Client: My target is a 4a-hydroxytetrahydrobiopterin dehydratase from Candidatus Amesbacteria, possibly just one domain: MVDDWKPEKGKLVRELILEDFDAAVKLVNRIAVIAGELDHHPDIRIYDYKKLRIELYSHKEKRVTEKDWELAQRIEELLQFNGGQVKA

The starting nanobody, numbered sequentially rather than by an antibody scheme, is: QVQLQESGGGLVQAGSSLRLACAATGSLLSLGLVGWYRQAPGKQRGMVAIINSRGRTNYADSVKGRFTISRDNAKNTVYLQMNSLKPEDTATYYCHAEEFTRYGNTVEIYEYWGQGTQVTVSS

Structure prediction before any mutation:
Amino acid sequence: MVDDWKPEKGKLVRELILEDFDAAVKLVNRIAVIAGELDHHPDIRIYDYKKLRIELYSHKEKRVTEKDWELAQRIEELLQFNGGQVKA
Amino acid sequence: QVQLQESGGGLVQAGSSLRLACAATGSLLSLGLVGWYRQAPGKQRGMVAIINSRGRTNYADSVKGRFTISRDNAKNTVYLQMNSLKPEDTATYYCHAEEFTRYGNTVEIYEYWGQGTQVTVSS
Repeated sequence: MVDDWKPEKGKLVRELILEDFDAAVKLVNRIAVIAGELDHHPDIRIYDYKKLRIELYSHKEKRVTEKDWELAQRIEELLQFNGGQVKA
Repeated sequence: QVQLQESGGGLVQAGSSLRLACAATGSLLSLGLVGWYRQAPGKQRGMVAIINSRGRTNYADSVKGRFTISRDNAKNTVYLQMNSLKPEDTATYYCHAEEFTRYGNTVEIYEYWGQGTQVTVSS
């Protein structure tokens, strides 16, 4: 949900926890495709093995812009809610 | 559990068309990214075409303008229309799906592969 993006020091921030480093890298690669489509790129950090921090900010405008919110929405669209299926 | 089953492969002459289908058990609507990969003998498996849940597509450069991926959620099936086939398109074609599922702030990846269908293009 875009509601889960929080302002921190003038940027939009999303913190996620993946199951391992490879999973985090895979999600980053999918985010990279979206960023290329929008020609607007996040700051991304994988840390603590499986944590992913995404920061959105428009350096040219020196603020959070509509492009940042569009990117946030597109990233959240990658993430499906659990539809009641049991994990394997 | 999602299972993927490919169909539509075969032996054809260069210049011909084929349409591959990938039928899923379960709902394709729950899958974020579905696509086709291929692997020729002695080569690495590579992306051919992918389509996301919003219908946005991405293609390998070698197939742009010749192949079209499409998604029919009502039939729970993803298609690869392959036109103007060339001998270099010869490969085993695999259906692939992935899903990033969110539980609070935890995200898990689920990946699914089909068994593959052979496409052979003779000159």

How does it sit?

Consultant: Mostly through CDR3. Its Phe100 lies against the target's Lys26, Leu27, Arg30 and Leu79, and Val107 against Leu16, Leu18 and Leu79. Its backbone hydrogen-bonds to the target's Ile17 and Gln80. Binder Glu98, Glu108 and Glu111 form salt bridges with target Arg30, Lys87 and Lys26, respectively. Every structure and verdict here is computed by a model, not measured in an experiment.

Client: What does Arg56Ala do?

Consultant: It is predicted to be beneficial, and the mutant becomes the incumbent, the design we build on. Both side chains at this CDR2 position only graze the target's Glu37, so direct contacts explain little. Elsewhere, binder Phe100 now reaches target Leu78.

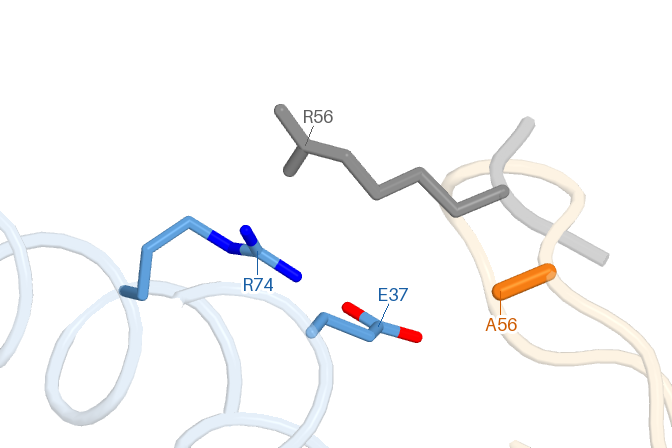
Arg56Ala near target Glu37 and Arg74, with the old side chain gray, the new one orange and target residues blue. The close-ups each come from a single predicted structure, whose polar contacts are dashed; the discussion ignores those that don't recur across predictions.

Client: And Gly32Tyr + Arg54Thr + Phe100Asp + Gly104Ser?

Consultant: That mutant is far less likely to bind, by the model, and has no reliable placement. The glycines make little contact, but CDR2's Arg54 pairs with target Glu77, and Phe100 fills a leucine-rich patch. Putting a carboxylate there is probably costly, though no replacement is isolated.

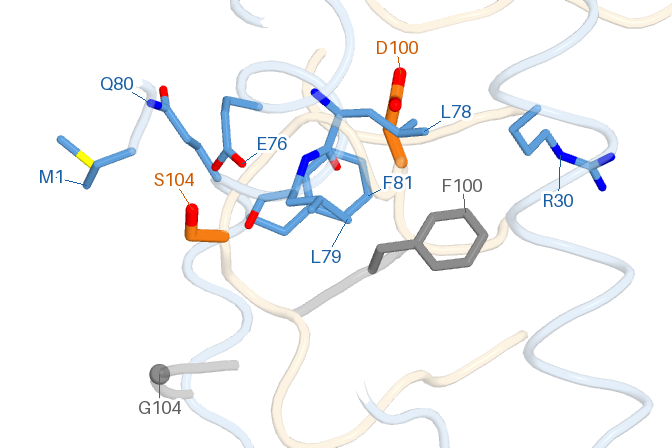
Phe100Asp + Gly104Ser overlaid on the earlier pose, with target Arg30, Leu78, Leu79 and Gln80.

Client: What about Tyr110Lys + Glu111Phe?

Consultant: This CDR3 pair is predicted to be strongly deleterious, leaving the pose uncertain. Phenylalanine cannot keep Glu111's salt bridge to target Lys26, and lysine brings like charge to where Tyr110 brushes target Lys87. Either could matter.

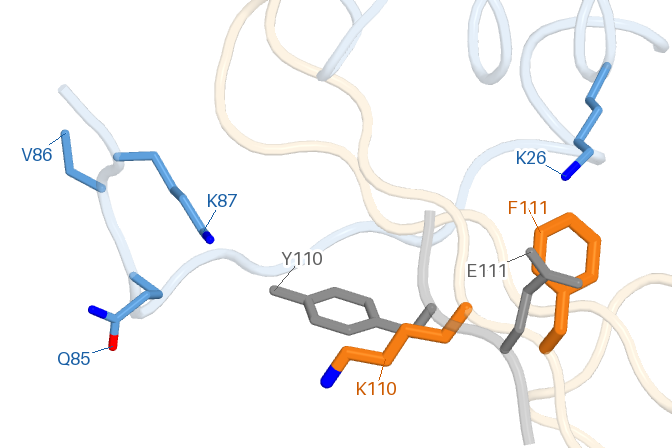
Tyr110Lys + Glu111Phe with target Lys26 and Lys87.

Client: How does Glu98Trp + Glu108Asn fare?

Consultant: Binding is much less likely, by the model, which finds no convincing arrangement. The CDR3 glutamates that pair with target Arg30 and Lys87 both lose their charge, a plausible cost against these basic residues.

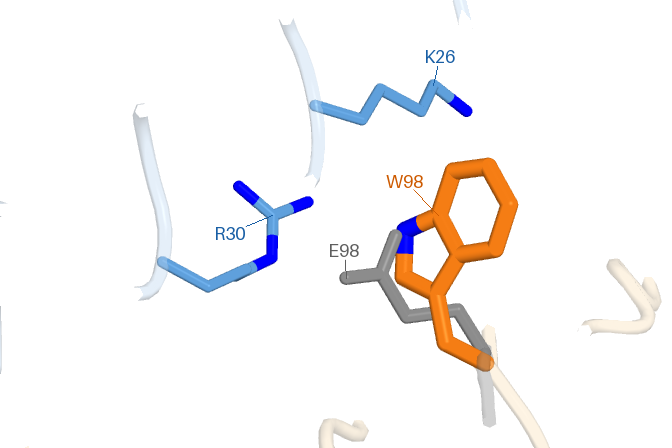
Glu98Trp overlaid on the earlier pose, with target Lys26 and Arg30.

Client: Leu31Tyr + Thr106Phe?

Consultant: It is predicted to be neutral, so the incumbent stays. CDR1 position 31 only skims target Gln80 either way. In CDR3, Phe106 rests on target Ile17, which threonine hardly reaches, but binder Glu108 loses its salt bridge, perhaps offsetting that.

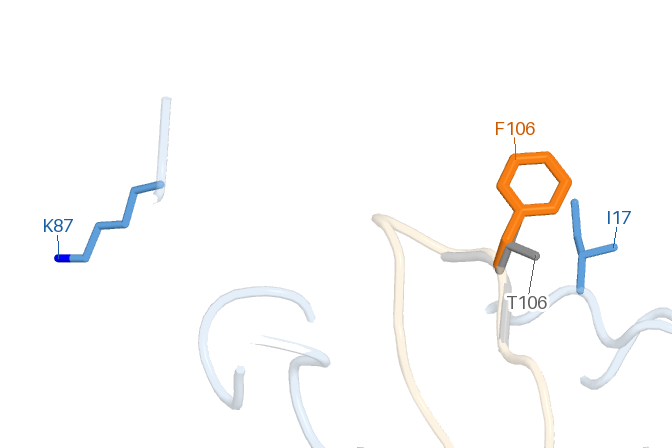
Thr106Phe with target Ile17 and Lys87.

Client: What happens with Gly32Ser + Arg102Lys?

Consultant: The mutant is more likely to bind, by the model, and becomes the incumbent. CDR1's Ser32 just reaches target Leu78. Lys102 gives up arginine's salt bridge to target Asp4 but keeps the one to Glu76, adding packing on Phe81 and backbone hydrogen bonds to Gln80 and Asn82. It also avoids the like charge of target Arg14, so the slimmer cation may fit better.

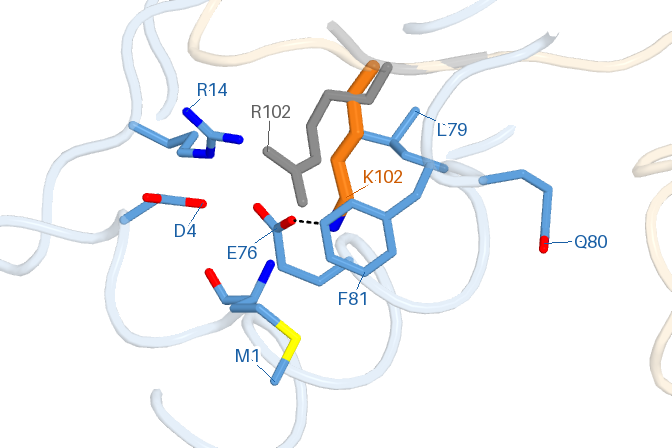
Arg102Lys with target Asp4, Arg14, Glu76 and Phe81.

Client: And Ser30Leu + Ile109Lys?

Consultant: The prediction is strongly deleterious, with no trustworthy pose. CDR1's Ser30 sits against target Gln80, and CDR3's Ile109 against Lys26. Leucine may crowd the first site, or lysine may be repelled at the second.

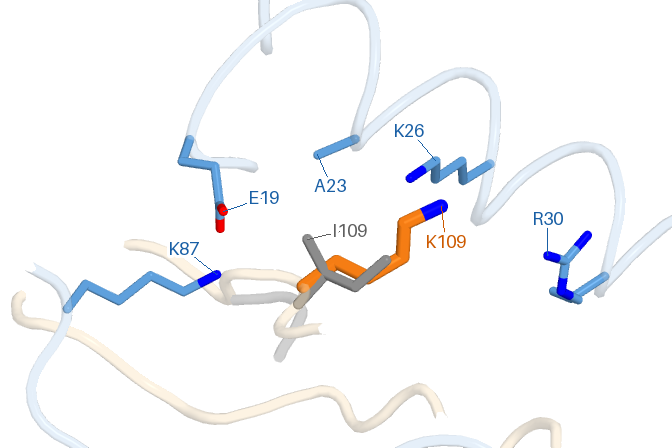
Ile109Lys overlaid on the earlier pose, with target Glu19, Ala23 and Lys26.

Client: Lys102Arg + Val107Met?

Consultant: That is far less likely to bind, by the model, and cannot be placed with confidence. Earlier designs dock with Arg102, so suspicion falls on methionine, which may be too long for valine's niche among target Leu16, Leu18 and Leu79.

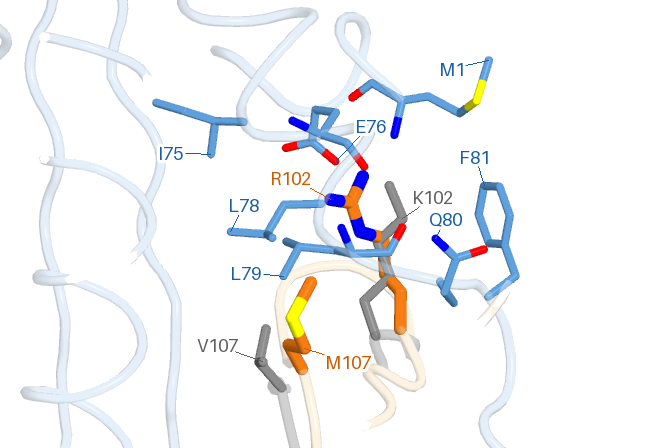
Lys102Arg + Val107Met overlaid on the earlier pose, with target Glu76, Leu79 and Phe81.

Client: What of Tyr103Asn + Glu108Arg?

Consultant: It is predicted to be beneficial and is carried forward. Tyr103 has no lasting contact by now, while asparagine brushes target Asn82 and Gly84. Glu108 has already lost its salt bridge, and arginine may better suit the neighbouring target Glu19, though contact is faint. Binder Gly104 also gains a backbone hydrogen bond to target Arg14.

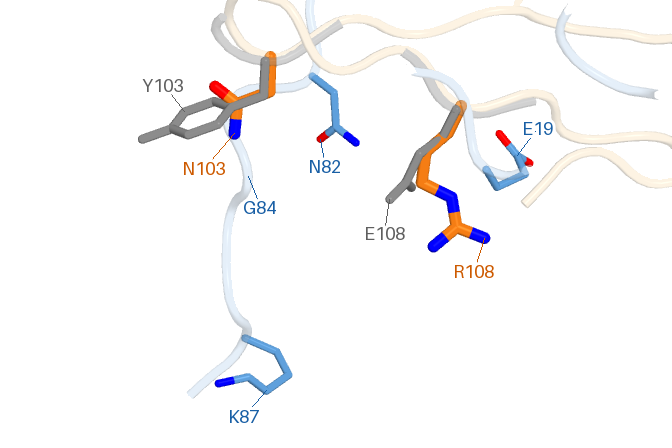
Tyr103Asn + Glu108Arg with target Glu19, Asn82, Gly84 and Lys87.

Client: Phe100Trp + Thr101Leu?

Consultant: By the model, binding is about as likely as before, and the incumbent stays. Tryptophan adds target Leu78 to phenylalanine's contacts, and leucine adds Gln80 to threonine's Asn82. Meanwhile, binder Lys102 loses a hydrogen bond to target Glu76's backbone, so gains and losses may cancel.

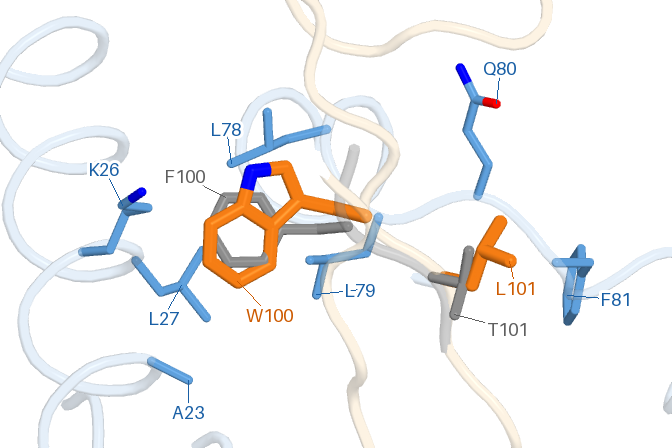
Phe100Trp + Thr101Leu with target Leu27, Leu78, Leu79 and Gln80.

Client: How about Leu29Tyr + Glu98Ile + Lys102Arg + Gly104Arg?

Consultant: The set is predicted to be severely deleterious, without a dependable pose. CDR1's Leu29 scarcely meets the target. However, isoleucine removes Glu98's salt bridge to target Arg30, and both new arginines would lie near target Arg14. Charge mismatch is a likely cause, but the blame cannot be divided.

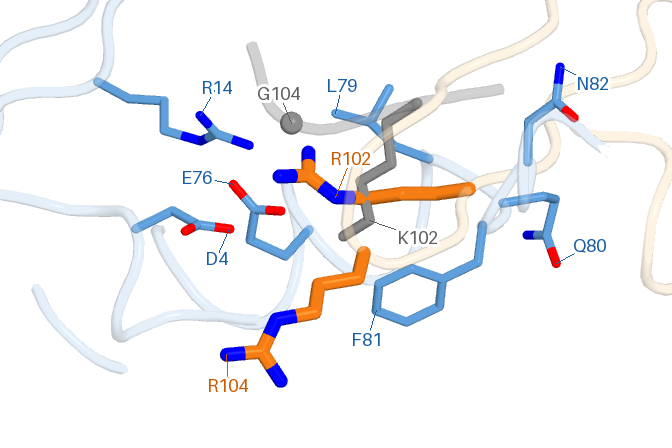
Lys102Arg + Gly104Arg overlaid on the earlier pose, with target Asp4, Arg14 and Glu76.

Client: And Tyr110Arg alone?

Consultant: It is less likely to bind, by the model, and is dropped. Tyrosine grazes target Asn82, and arginine grazes Asn82 and Gly83, so contacts give no clear reason. Positive charge may be unwelcome near the target's Lys87, which would also fit the earlier Lys110 mutant.

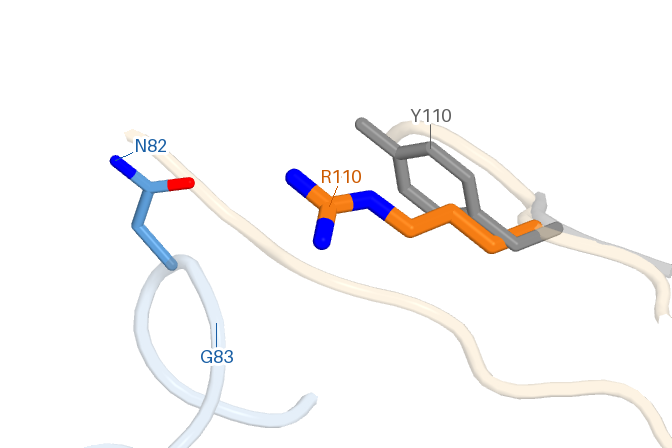
Tyr110Arg with target Asn82 and Gly83.

Client: Asn52Thr + Phe100Trp?

Consultant: This pair is predicted to be beneficial and gives the new incumbent. In CDR2, Thr52 loses asparagine's hydrogen bond to target Glu37 and only brushes Arg74. Trp100 again extends to target Leu78, while binder Ser32 bonds to that leucine's backbone and Ile50 meets target Arg30. Since tryptophan was neutral alongside Leu101, its value may depend on context.

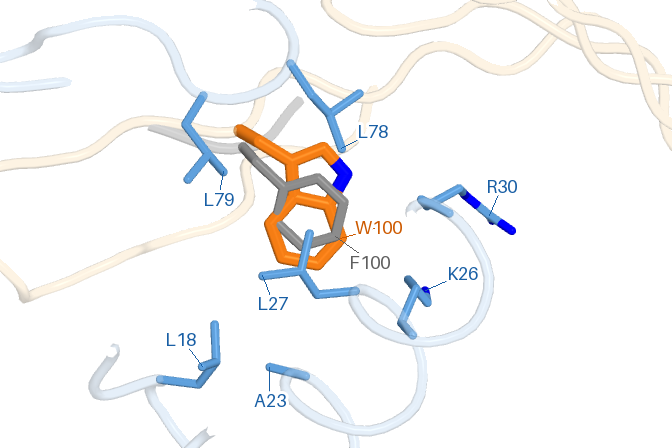
Phe100Trp with target Lys26, Leu27, Arg30, Leu78 and Leu79.

Client: What does Trp100Phe + Arg108Ile do?

Consultant: It makes binding less likely, by the model, so the incumbent stays. The pose shifts, and phenylalanine keeps only target Leu27 and Leu79, losing the backbone bond to Gln80. Isoleucine still touches target Glu19 but cannot form the salt bridge Arg108 now makes. Both losses may contribute.

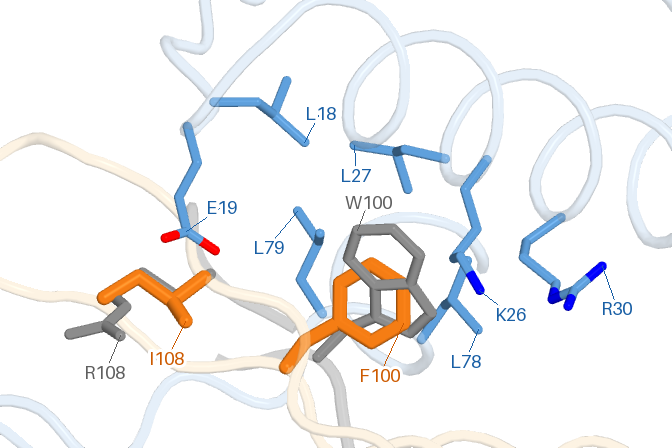
Trp100Phe + Arg108Ile with target Glu19, Leu27 and Leu79.

Client: Leu33Tyr + Thr106Ala?

Consultant: The predicted effect is deleterious, and neither replacement is kept. In CDR1, tyrosine adds target Leu78 to leucine's contact with Arg30, but binder Ser32 and Ile50 lose their packing on those same residues. The ring may displace its neighbours. Position 106 stays at the fringe of target Ile17.

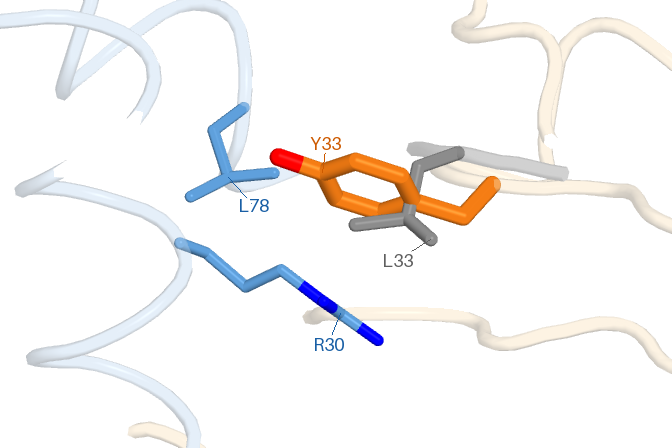
Leu33Tyr with target Arg30 and Leu78.

Client: And Leu33Val + Asn58Lys + Thr101Leu + Thr106Glu?

Consultant: That mutant is more likely to bind, by the model, and takes over as incumbent. Binder Val33 still meets target Arg30, CDR2's Lys58 still meets the target's own Val33, and Glu106 only skims target Ile17. Leu101 trades target Asn82 for Gln80 and Lys87, and binder Lys102 regains its bond to target Glu76's backbone, although Trp100 loses some packing. No single replacement can be credited.

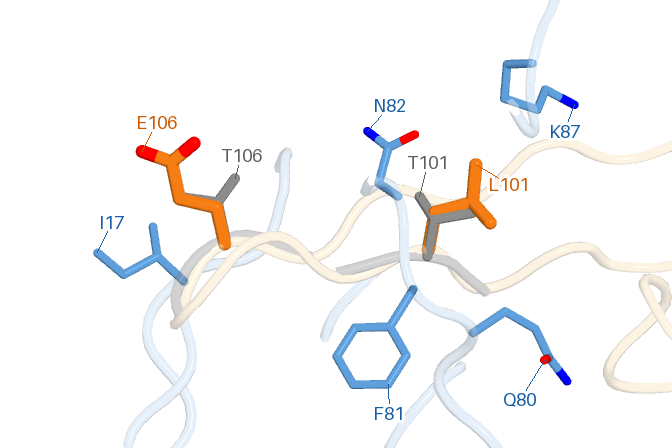
Thr101Leu + Thr106Glu with target Ile17, Gln80, Asn82 and Lys87.

Client: Leu29Phe + Ser32Gly?

Consultant: This CDR1 pair is predicted to be neutral, leaving the incumbent in place. Position 29 stays marginal to target Gln80. Glycine gives up serine's hydrogen bond and packing at target Leu78, which suggests those contacts are dispensable.

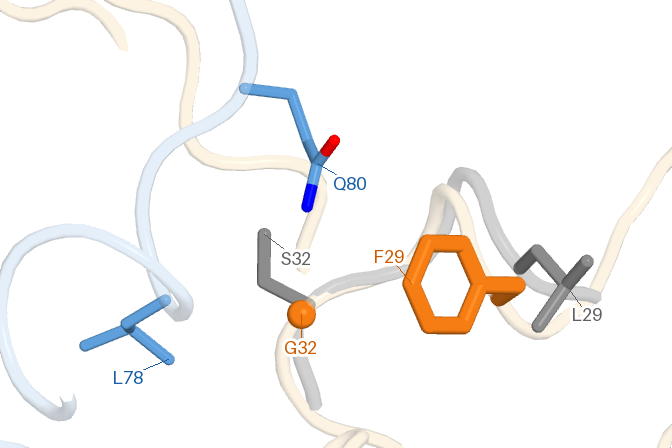
Leu29Phe + Ser32Gly with target Leu78 and Gln80.

Client: What about Asn105Trp + Val107Ile?

Consultant: It is much less likely to bind, by the model, and is not kept. Tryptophan loses asparagine's hydrogen bond to target Arg14, its packing on Glu15 and its backbone pairing with Ile17. Isoleucine retains backbone bonds but leaves target Leu16 and Leu79, keeping Leu18. Extra bulk seems to unseat CDR3 from this strand.

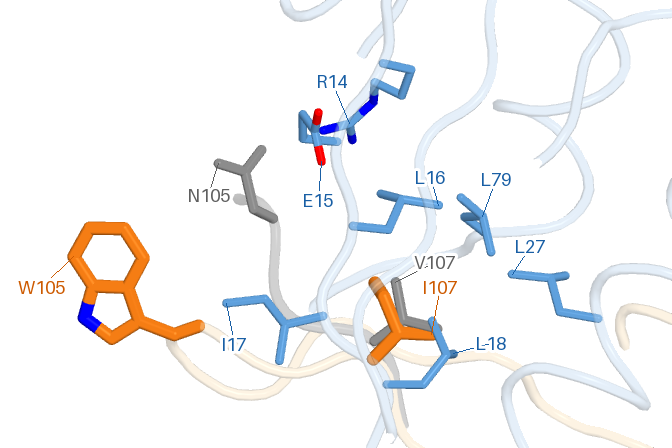
Asn105Trp + Val107Ile with target Arg14, Leu16, Ile17, Leu18 and Leu79.

Client: Which design comes out best overall?

Consultant: The incumbent from Leu33Val + Asn58Lys + Thr101Leu + Thr106Glu, which also carries Gly32Ser, Asn52Thr, Arg56Ala, Phe100Trp, Arg102Lys, Tyr103Asn and Glu108Arg. By the model, it is far more likely to bind than the start, and its interface is confidently predicted.

Its sequence is: QVQLQESGGGLVQAGSSLRLACAATGSLLSLSVVGWYRQAPGKQRGMVAIITSRGATKYADSVKGRFTISRDNAKNTVYLQMNSLKPEDTATYYCHAEEWLKNGNEVRIYEYWGQGTQVTVSS

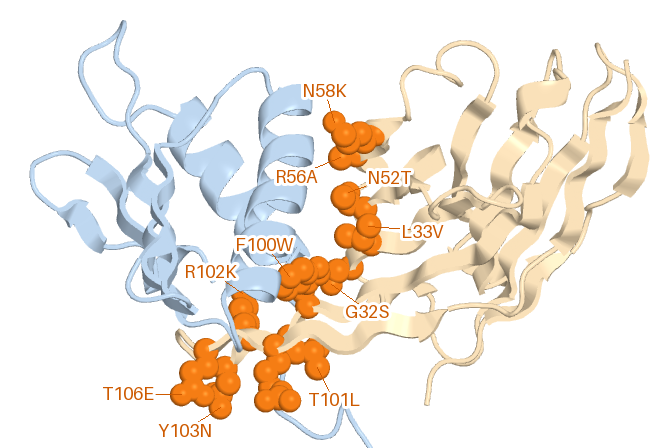
The whole final complex, target pale blue and binder pale orange, with side chains that differ from the start as orange spheres.

Client: So what does this target want from a binder?

Consultant: The predictions favor a CDR3 that pairs its backbone with the target's strand at Ile17 and its loop at Gln80 and Asn82, while covering the leucine patch. That calls for an aromatic at binder position 100, tryptophan in the best design, and compact valine at 107. Small Gly104 and hydrogen-bonding Asn105 suit the approach to target Arg14.

Around that core, they favor complementary charges: binder Glu98 and Glu111 for target Arg30 and Lys26, Lys102 for Glu76, Arg108 for Glu19, and Arg54 for Glu77. A modest aliphatic side chain suits binder position 33, while 29, 31 and 106 appear more forgiving.

They disfavor an acid at binder position 100, loss of the acids at 98 and 111, positive charge at 104, 109 or 110, and extra bulk at 33, 105 or 107. Of those warnings, only arginine at 110 is tested alone; the rest are inferred from combined replacements.